Interviewer: The site on this bacterial HTH gntR-type domain-containing protein mixes oily side chains, amides and charges of both signs across helices and loops. How does an antibody cover the oily parts without leaving polar groups buried and unpaired? We start from these sequences.

Target: MLLLDHKSRLPIYTQLYQEILRLSALGAMVPGEQLPSVRALAQELGVNPNTVQKAYQLLEHDGYICSVPGKGSFLCDMGDEAAKKKREAEQALEHAIRSALENAVSPDEIRALVERILTGGEAT

Starting Fv: VH: QVQLVQSGAEVKKPGASVKVSCKASGYTFPHHEIHWVRQAPGQGLEWMGYILAPLNYIKYNEKFKGKATMTSDTSASTAYMELSSLRSDDTAVYYCARADSNKDGVFLYWGQGTTVTVSS VL: DIVMTQSPSTLSASVGDRVTITCKASQSVEKYVAWYQQKPGKAPKLLISDASSLQSGVPSRFSGSGSGTEFTLTISSLQPDDFATYFCQQNTTYHATFGQGTKLEIK

Designer: We can compare mutants with the reference, meaning the best design so far. All structures and binding effects here are computed, not measured. Antibody residues are marked heavy or light and numbered sequentially along each chain.

Interviewer: Take heavy Y50→N, heavy L52→F and light Y94→K together. Heavy Y50 grazes target K54 and Q57, heavy L52 rests against target Y13 and L58, and light Y94 has a backbone hydrogen bond with target N50. What happens?

Designer: Predicted binding is weaker than for the starting design. No reliable pose emerges, so the new contacts are unknown, and no single mutation can be blamed.

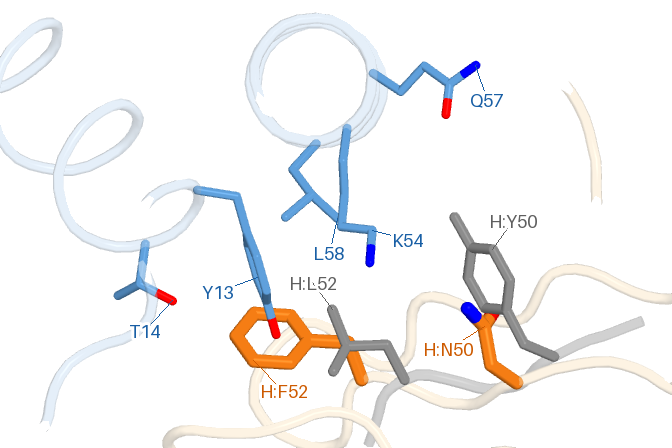
Heavy L52→F and Y50→N, with old side chains in gray, new ones in orange, and target Y13, T14, K54, Q57 and L58 in blue. The close-ups each come from a single predicted structure, whose polar contacts are dashed; the text counts only contacts that most of the models share.

Interviewer: What about heavy P30→A, where the CDR-H1 proline has no lasting target contact?

Designer: Predicted binding is about the same, and the reference stays. Alanine makes no lasting contact either, which suggests the proline ring matters little here.

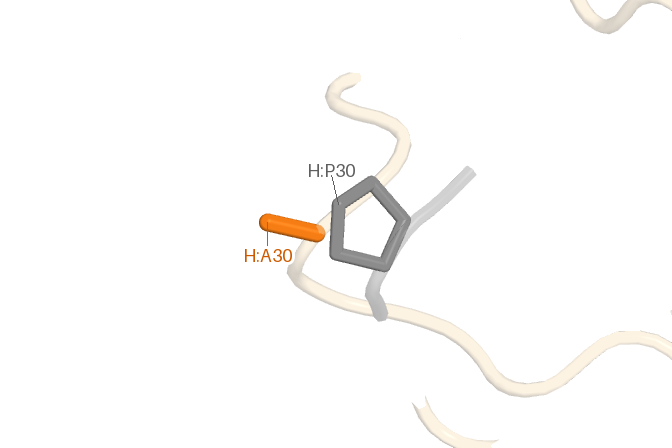
Heavy P30→A, with no target residue near enough to draw.

Interviewer: And light Y94→L, at the CDR-L3 residue with a backbone hydrogen bond to target N50?

Designer: There is little change in predicted binding, so tyrosine stays. Leucine lies against target N50, Q53, K54 and Q57. Target N50 gains a backbone hydrogen bond with heavy D104 but loses one with light T93, and heavy E33 loses its packing against target K54. The gains and losses may cancel.

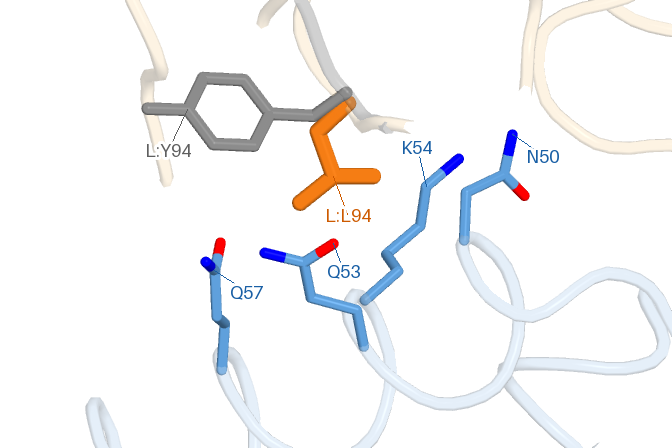
Light Y94→L beside target N50, Q53, K54 and Q57.

Interviewer: Light Y32, in CDR-L1, sits against target N48 and P49. What does light Y32→A do?

Designer: It makes predicted binding weaker, and the pose is too uncertain to read. A methyl group probably cannot replace the broad ring that covers this junction of loop and helix.

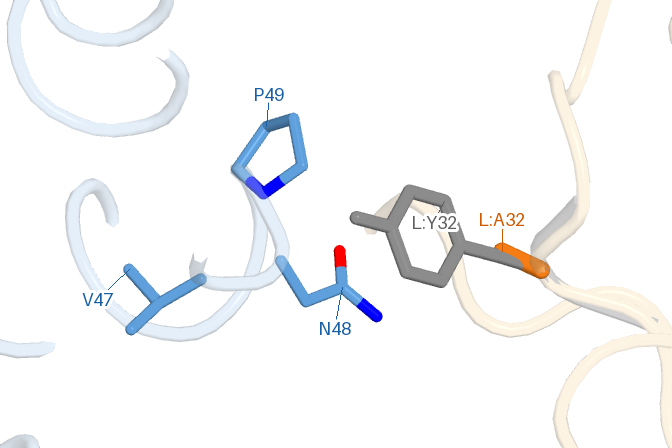
Light Y32→A, laid onto the earlier design's pose, near target V47, N48 and P49.

Interviewer: Next are heavy H31→Y, L55→W and D104→S. Heavy H31 meets target L10, P11 and Y13, and heavy L55 skims target L58, H61 and D62. Heavy D104 hydrogen-bonds to target T51 and forms a salt bridge with target K54.

Designer: Binding is predicted to be weaker, with no dependable pose. Larger rings might crowd the site, or the lost charge might matter, but this mutant cannot separate those effects.

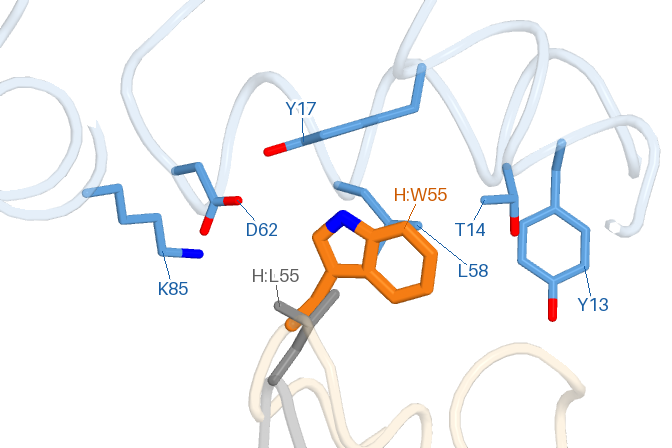
Heavy L55→W among target Y13, T14, Y17, L58, D62 and K85.

Interviewer: How does heavy K59→H fare? That CDR-H2 lysine only brushes target Q57.

Designer: Predicted binding holds level, and lysine stays. Histidine brushes the same residue, so this position seems peripheral.

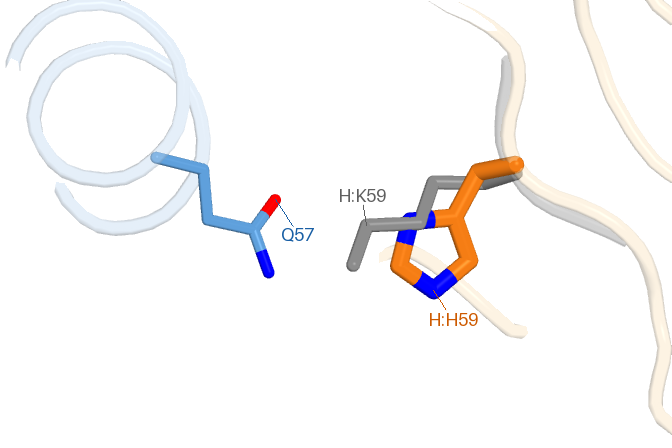
Heavy K59→H near target Q57, with the old binder laid onto the new pose.

Interviewer: And heavy Y50→F, where the tyrosine grazes target K54 and Q57?

Designer: The reference stays, since predicted binding hardly moves. Phenylalanine has no persistent target contact, and the hydroxyl appears to contribute little in this design.

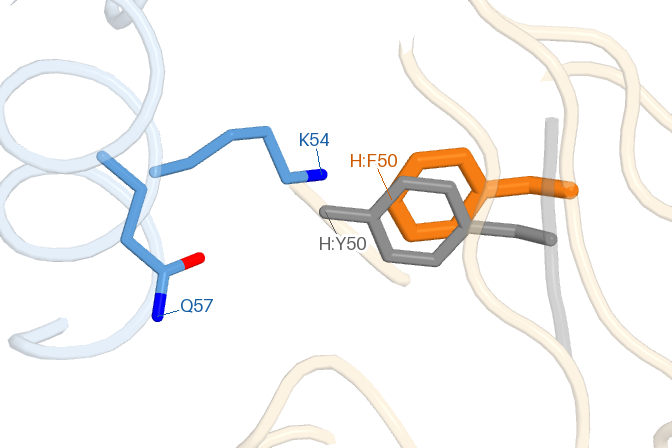
Heavy Y50→F beside target K54 and Q57.

Interviewer: Heavy L55→K replaces the CDR-H2 leucine that skims target L58, H61 and D62. What follows?

Designer: Predicted binding is stronger, and this mutant becomes the reference. Lysine forms a salt bridge with target D62, which probably outweighs the like charge of nearby target K85. Elsewhere, heavy H32 gains a hydrogen bond to the backbone of target R9, and heavy E33 gains one to target Y13 as heavy H31 loses its own.

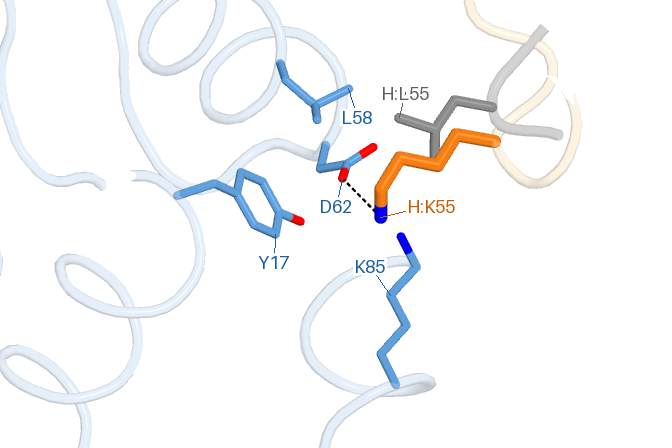
Heavy L55→K with target Y17, L58, D62 and K85.

Interviewer: Now combine heavy Y50→A, light Y32→A and light T93→I. The heavy tyrosine grazes target K54 and Q57, the light one covers target N48 and P49, and the threonine has a backbone hydrogen bond with target N50.

Designer: Predicted binding is far weaker, and no pose can be trusted. Light Y32→A is unfavorable alone and probably contributes, but the roles of the other two are unresolved.

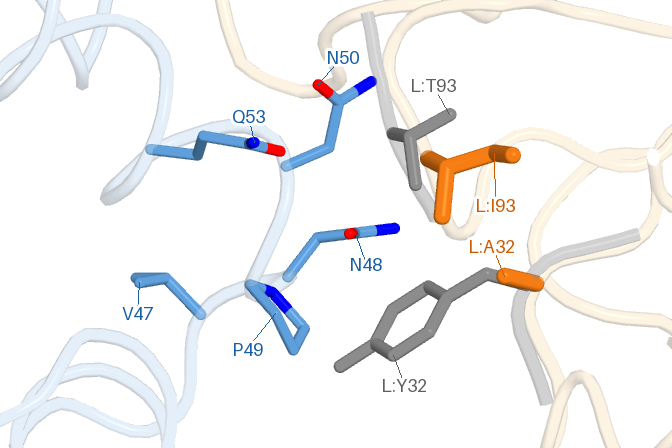
Light Y32→A and T93→I near target V47, N48, P49, N50 and Q53.

Interviewer: What of heavy E33→D? This CDR-H1 glutamate lies against target Y13 and K54, with a hydrogen bond to the first and a salt bridge to the second.

Designer: Predicted binding is essentially unchanged, so glutamate stays. Aspartate keeps the salt bridge but loses the contacts with target Y13, which gains others from heavy H31 and L52. Charge may matter more than reach here.

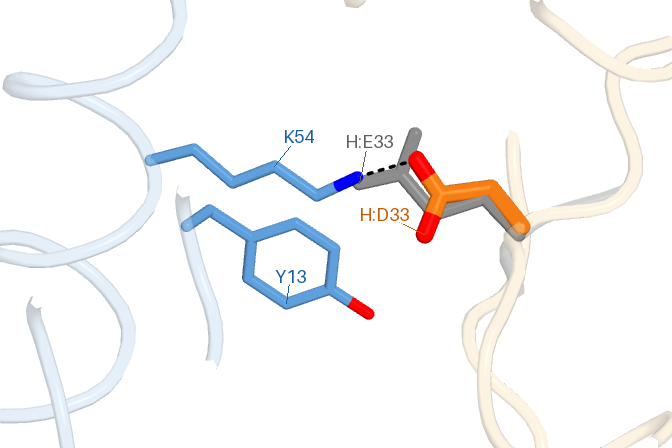
Heavy E33→D beside target Y13 and K54, with the old binder laid onto the new pose.

Interviewer: Heavy P54→K changes a CDR-H2 proline with no lasting target contact. How does it compare?

Designer: It gives stronger predicted binding and is carried forward. The lysine has no lasting contact either. Light Y94 gains a backbone hydrogen bond with target Q53, and heavy D104 loses packing against target K54, but these shifts don't clearly explain the result.

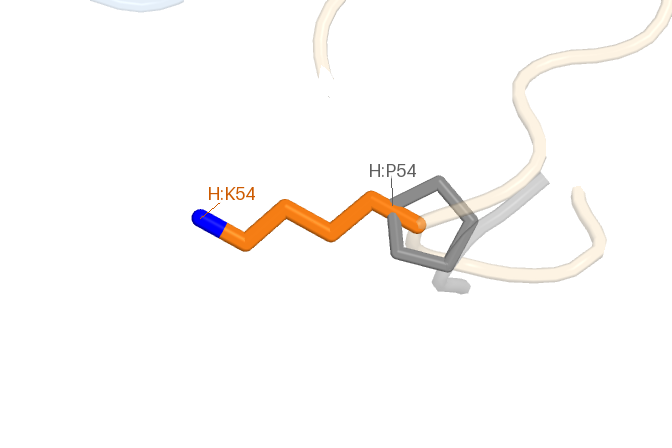
Heavy P54→K, with no target residue close enough to show.

Interviewer: Consider heavy H31→D, heavy E33→D and light Y94→Q. Heavy H31 touches target L10, and heavy E33 engages target Y13 and K54. Light Y94 now has backbone hydrogen bonds with target N50 and Q53 and lies along target Q53, K54 and Q57.

Designer: Together they make predicted binding stronger, and all three enter the reference. Heavy D31 still touches target L10, while heavy D33 keeps the hydrogen bond to target Y13 and the bridge to target K54. Light Q94 retains contact with target N50 and K54 and adds a hydrogen bond to target Q57. That pairing of amides may help, as may another acid near target R9, but no mutation earns the credit alone.

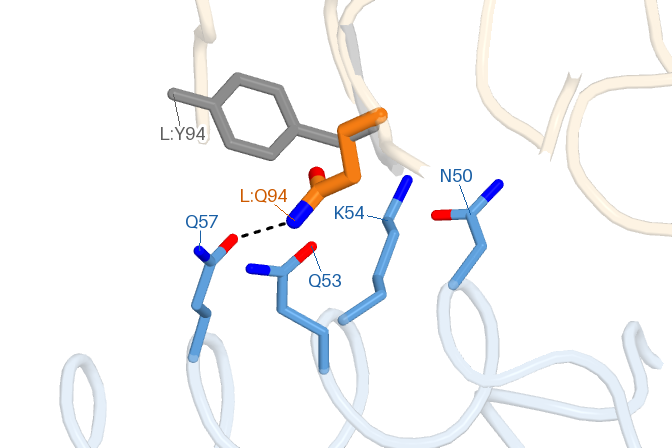
Light Y94→Q with target N50, Q53, K54 and Q57.

Interviewer: What happens with heavy K55→L? The lysine currently hydrogen-bonds to target Y17 and pairs with target D62.

Designer: Predicted binding comes out weaker, so lysine stays. Leucine nestles against target Y17 and L58 but can make neither polar interaction. The swap in both directions suggests that this stretch of helix prefers a positive partner to an oily one.

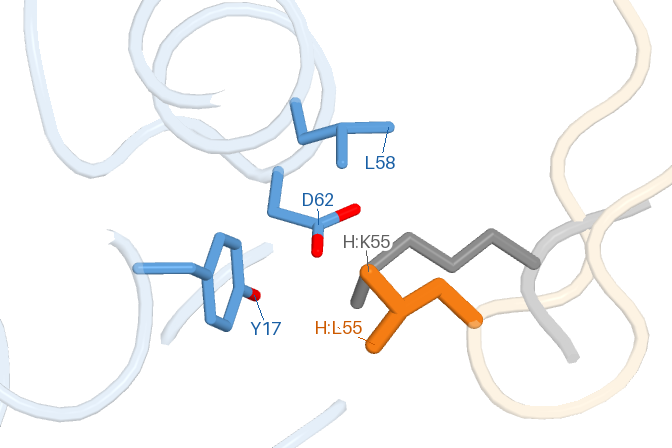
Heavy K55→L beside target Y17, L58 and D62.

Interviewer: And heavy D33→V, at the aspartate bonded to target Y13 and K54?

Designer: The prediction is for much weaker binding. Valine still lies against target Y13, with a backbone hydrogen bond, but the salt bridge is gone. Heavy D104 pairs with target K54 instead and loses target T51. Since either acid serves at heavy 33, the missing charge is the likely cause.

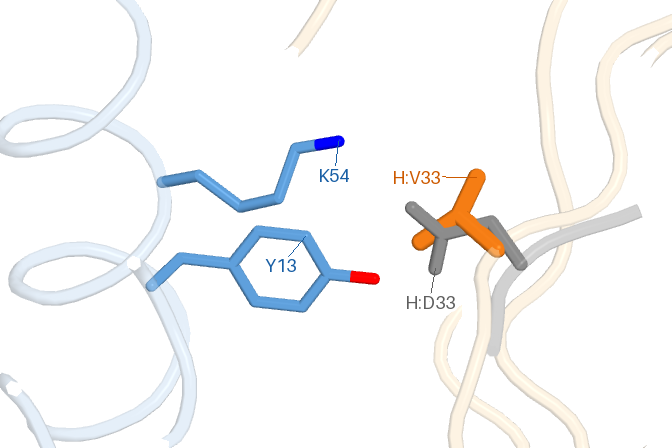
Heavy D33→V near target Y13 and K54.

Interviewer: Another mutant has heavy D31→S, heavy G105→Q and light Y32→P. Heavy D31 touches target L10, heavy G105 just reaches target N50, and light Y32 covers target N48 and P49.

Designer: Here predicted binding is far weaker. Serine only skims target P11 and Y13, glutamine makes marginal contact with target N50, and proline meets target N48 but not P49. Losing the tyrosine ring plausibly contributes, as with alanine, though the other mutations may matter too.

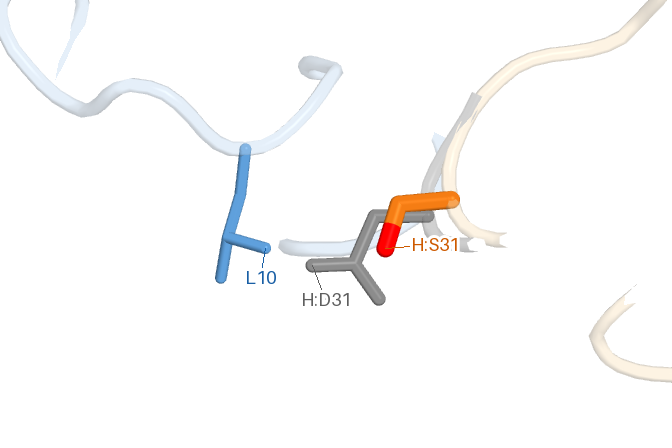
Heavy D31→S beside target L10.

Interviewer: How about heavy H32→D, heavy Y50→Q and light Q94→H? Heavy H32 bonds to the backbone of target R9 and rests on target P11. Heavy Y50 now leans on target K54, and light Q94 meets target N50, K54 and Q57.

Designer: Much weaker binding is predicted. Aspartate only brushes target P11 and Y13, and glutamine scarcely reaches target K54. Histidine bonds with target N50 and Q53 but not Q57, and heavy D33 loses its hold on target Y13. Several contacts loosen at once, so the cause may be shared.

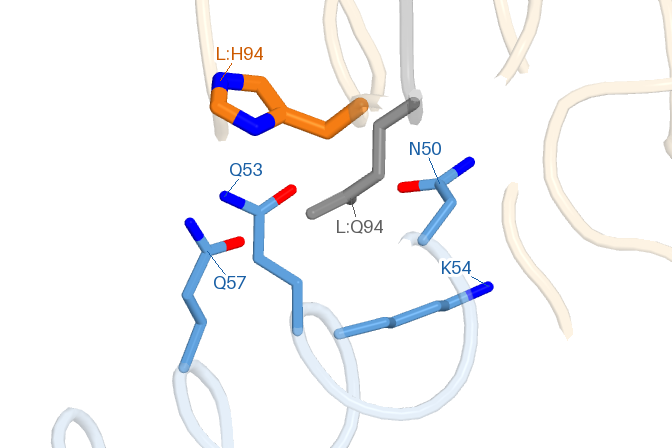
Light Q94→H with target N50, Q53, K54 and Q57.

Interviewer: Heavy S101, in CDR-H3, hydrogen-bonds to the backbone of target R9 and I12. What does heavy S101→D do?

Designer: It leaves predicted binding about the same, and serine stays. Aspartate makes only glancing contact from target S8 to I12. The contacts don't explain why losing those bonds costs so little.

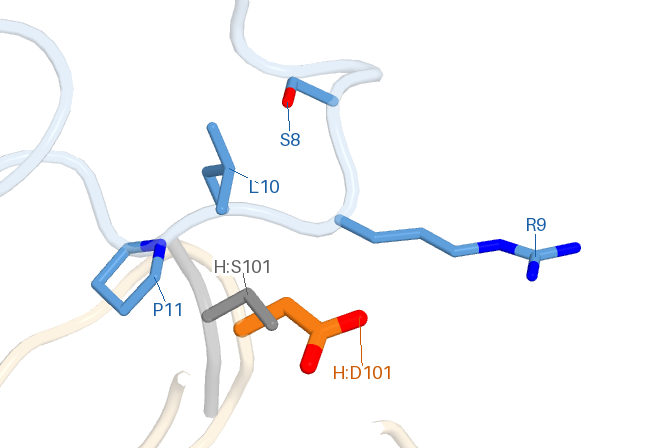
Heavy S101→D near target S8, R9, L10 and P11.

Interviewer: Which design ranks highest overall?

Designer: The one carrying heavy H31→D, E33→D, P54→K and L55→K with light Y94→Q. Its predicted binding is far stronger than the starting design's, and its interface is modelled with confidence.

Final Fv: VH: QVQLVQSGAEVKKPGASVKVSCKASGYTFPDHDIHWVRQAPGQGLEWMGYILAKKNYIKYNEKFKGKATMTSDTSASTAYMELSSLRSDDTAVYYCARADSNKDGVFLYWGQGTTVTVSS VL: DIVMTQSPSTLSASVGDRVTITCKASQSVEKYVAWYQQKPGKAPKLLISDASSLQSGVPSRFSGSGSGTEFTLTISSLQPDDFATYFCQQNTTQHATFGQGTKLEIK

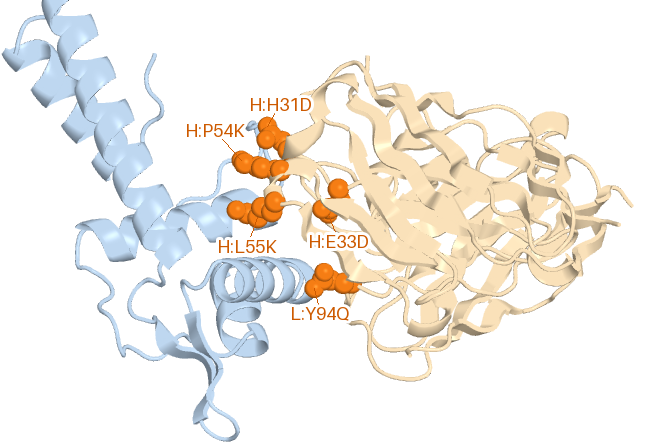
The final complex, with the target in pale blue, the binder in pale orange and side chains that differ from the start as orange spheres.

Interviewer: So what does this target want from a binder?

Designer: The predictions most clearly favor an acid at heavy 33 for target K54, a lysine at heavy 55 for target D62 and Y17, and a tyrosine at light 32 over target N48 and P49. They also favor lysine over proline at heavy 54, for unclear reasons. Heavy D31 and light Q94 are supported only as part of a combination.

Around these, the modelled interface uses heavy L52 and Y57 to cover target Y13, L58 and H61, heavy H32 to meet the loop at target R9 and P11, and light 91 to 94 for backbone hydrogen bonds with target N50. Heavy 30, 59 and 101 each tolerate the one substitution tried, and heavy 50 accepts phenylalanine, while its nonaromatic replacements appear only in combinations with weaker predicted binding. Above all, the predictions argue against trading the charges at heavy 33 or 55 for oily side chains, or stripping the ring from light 32.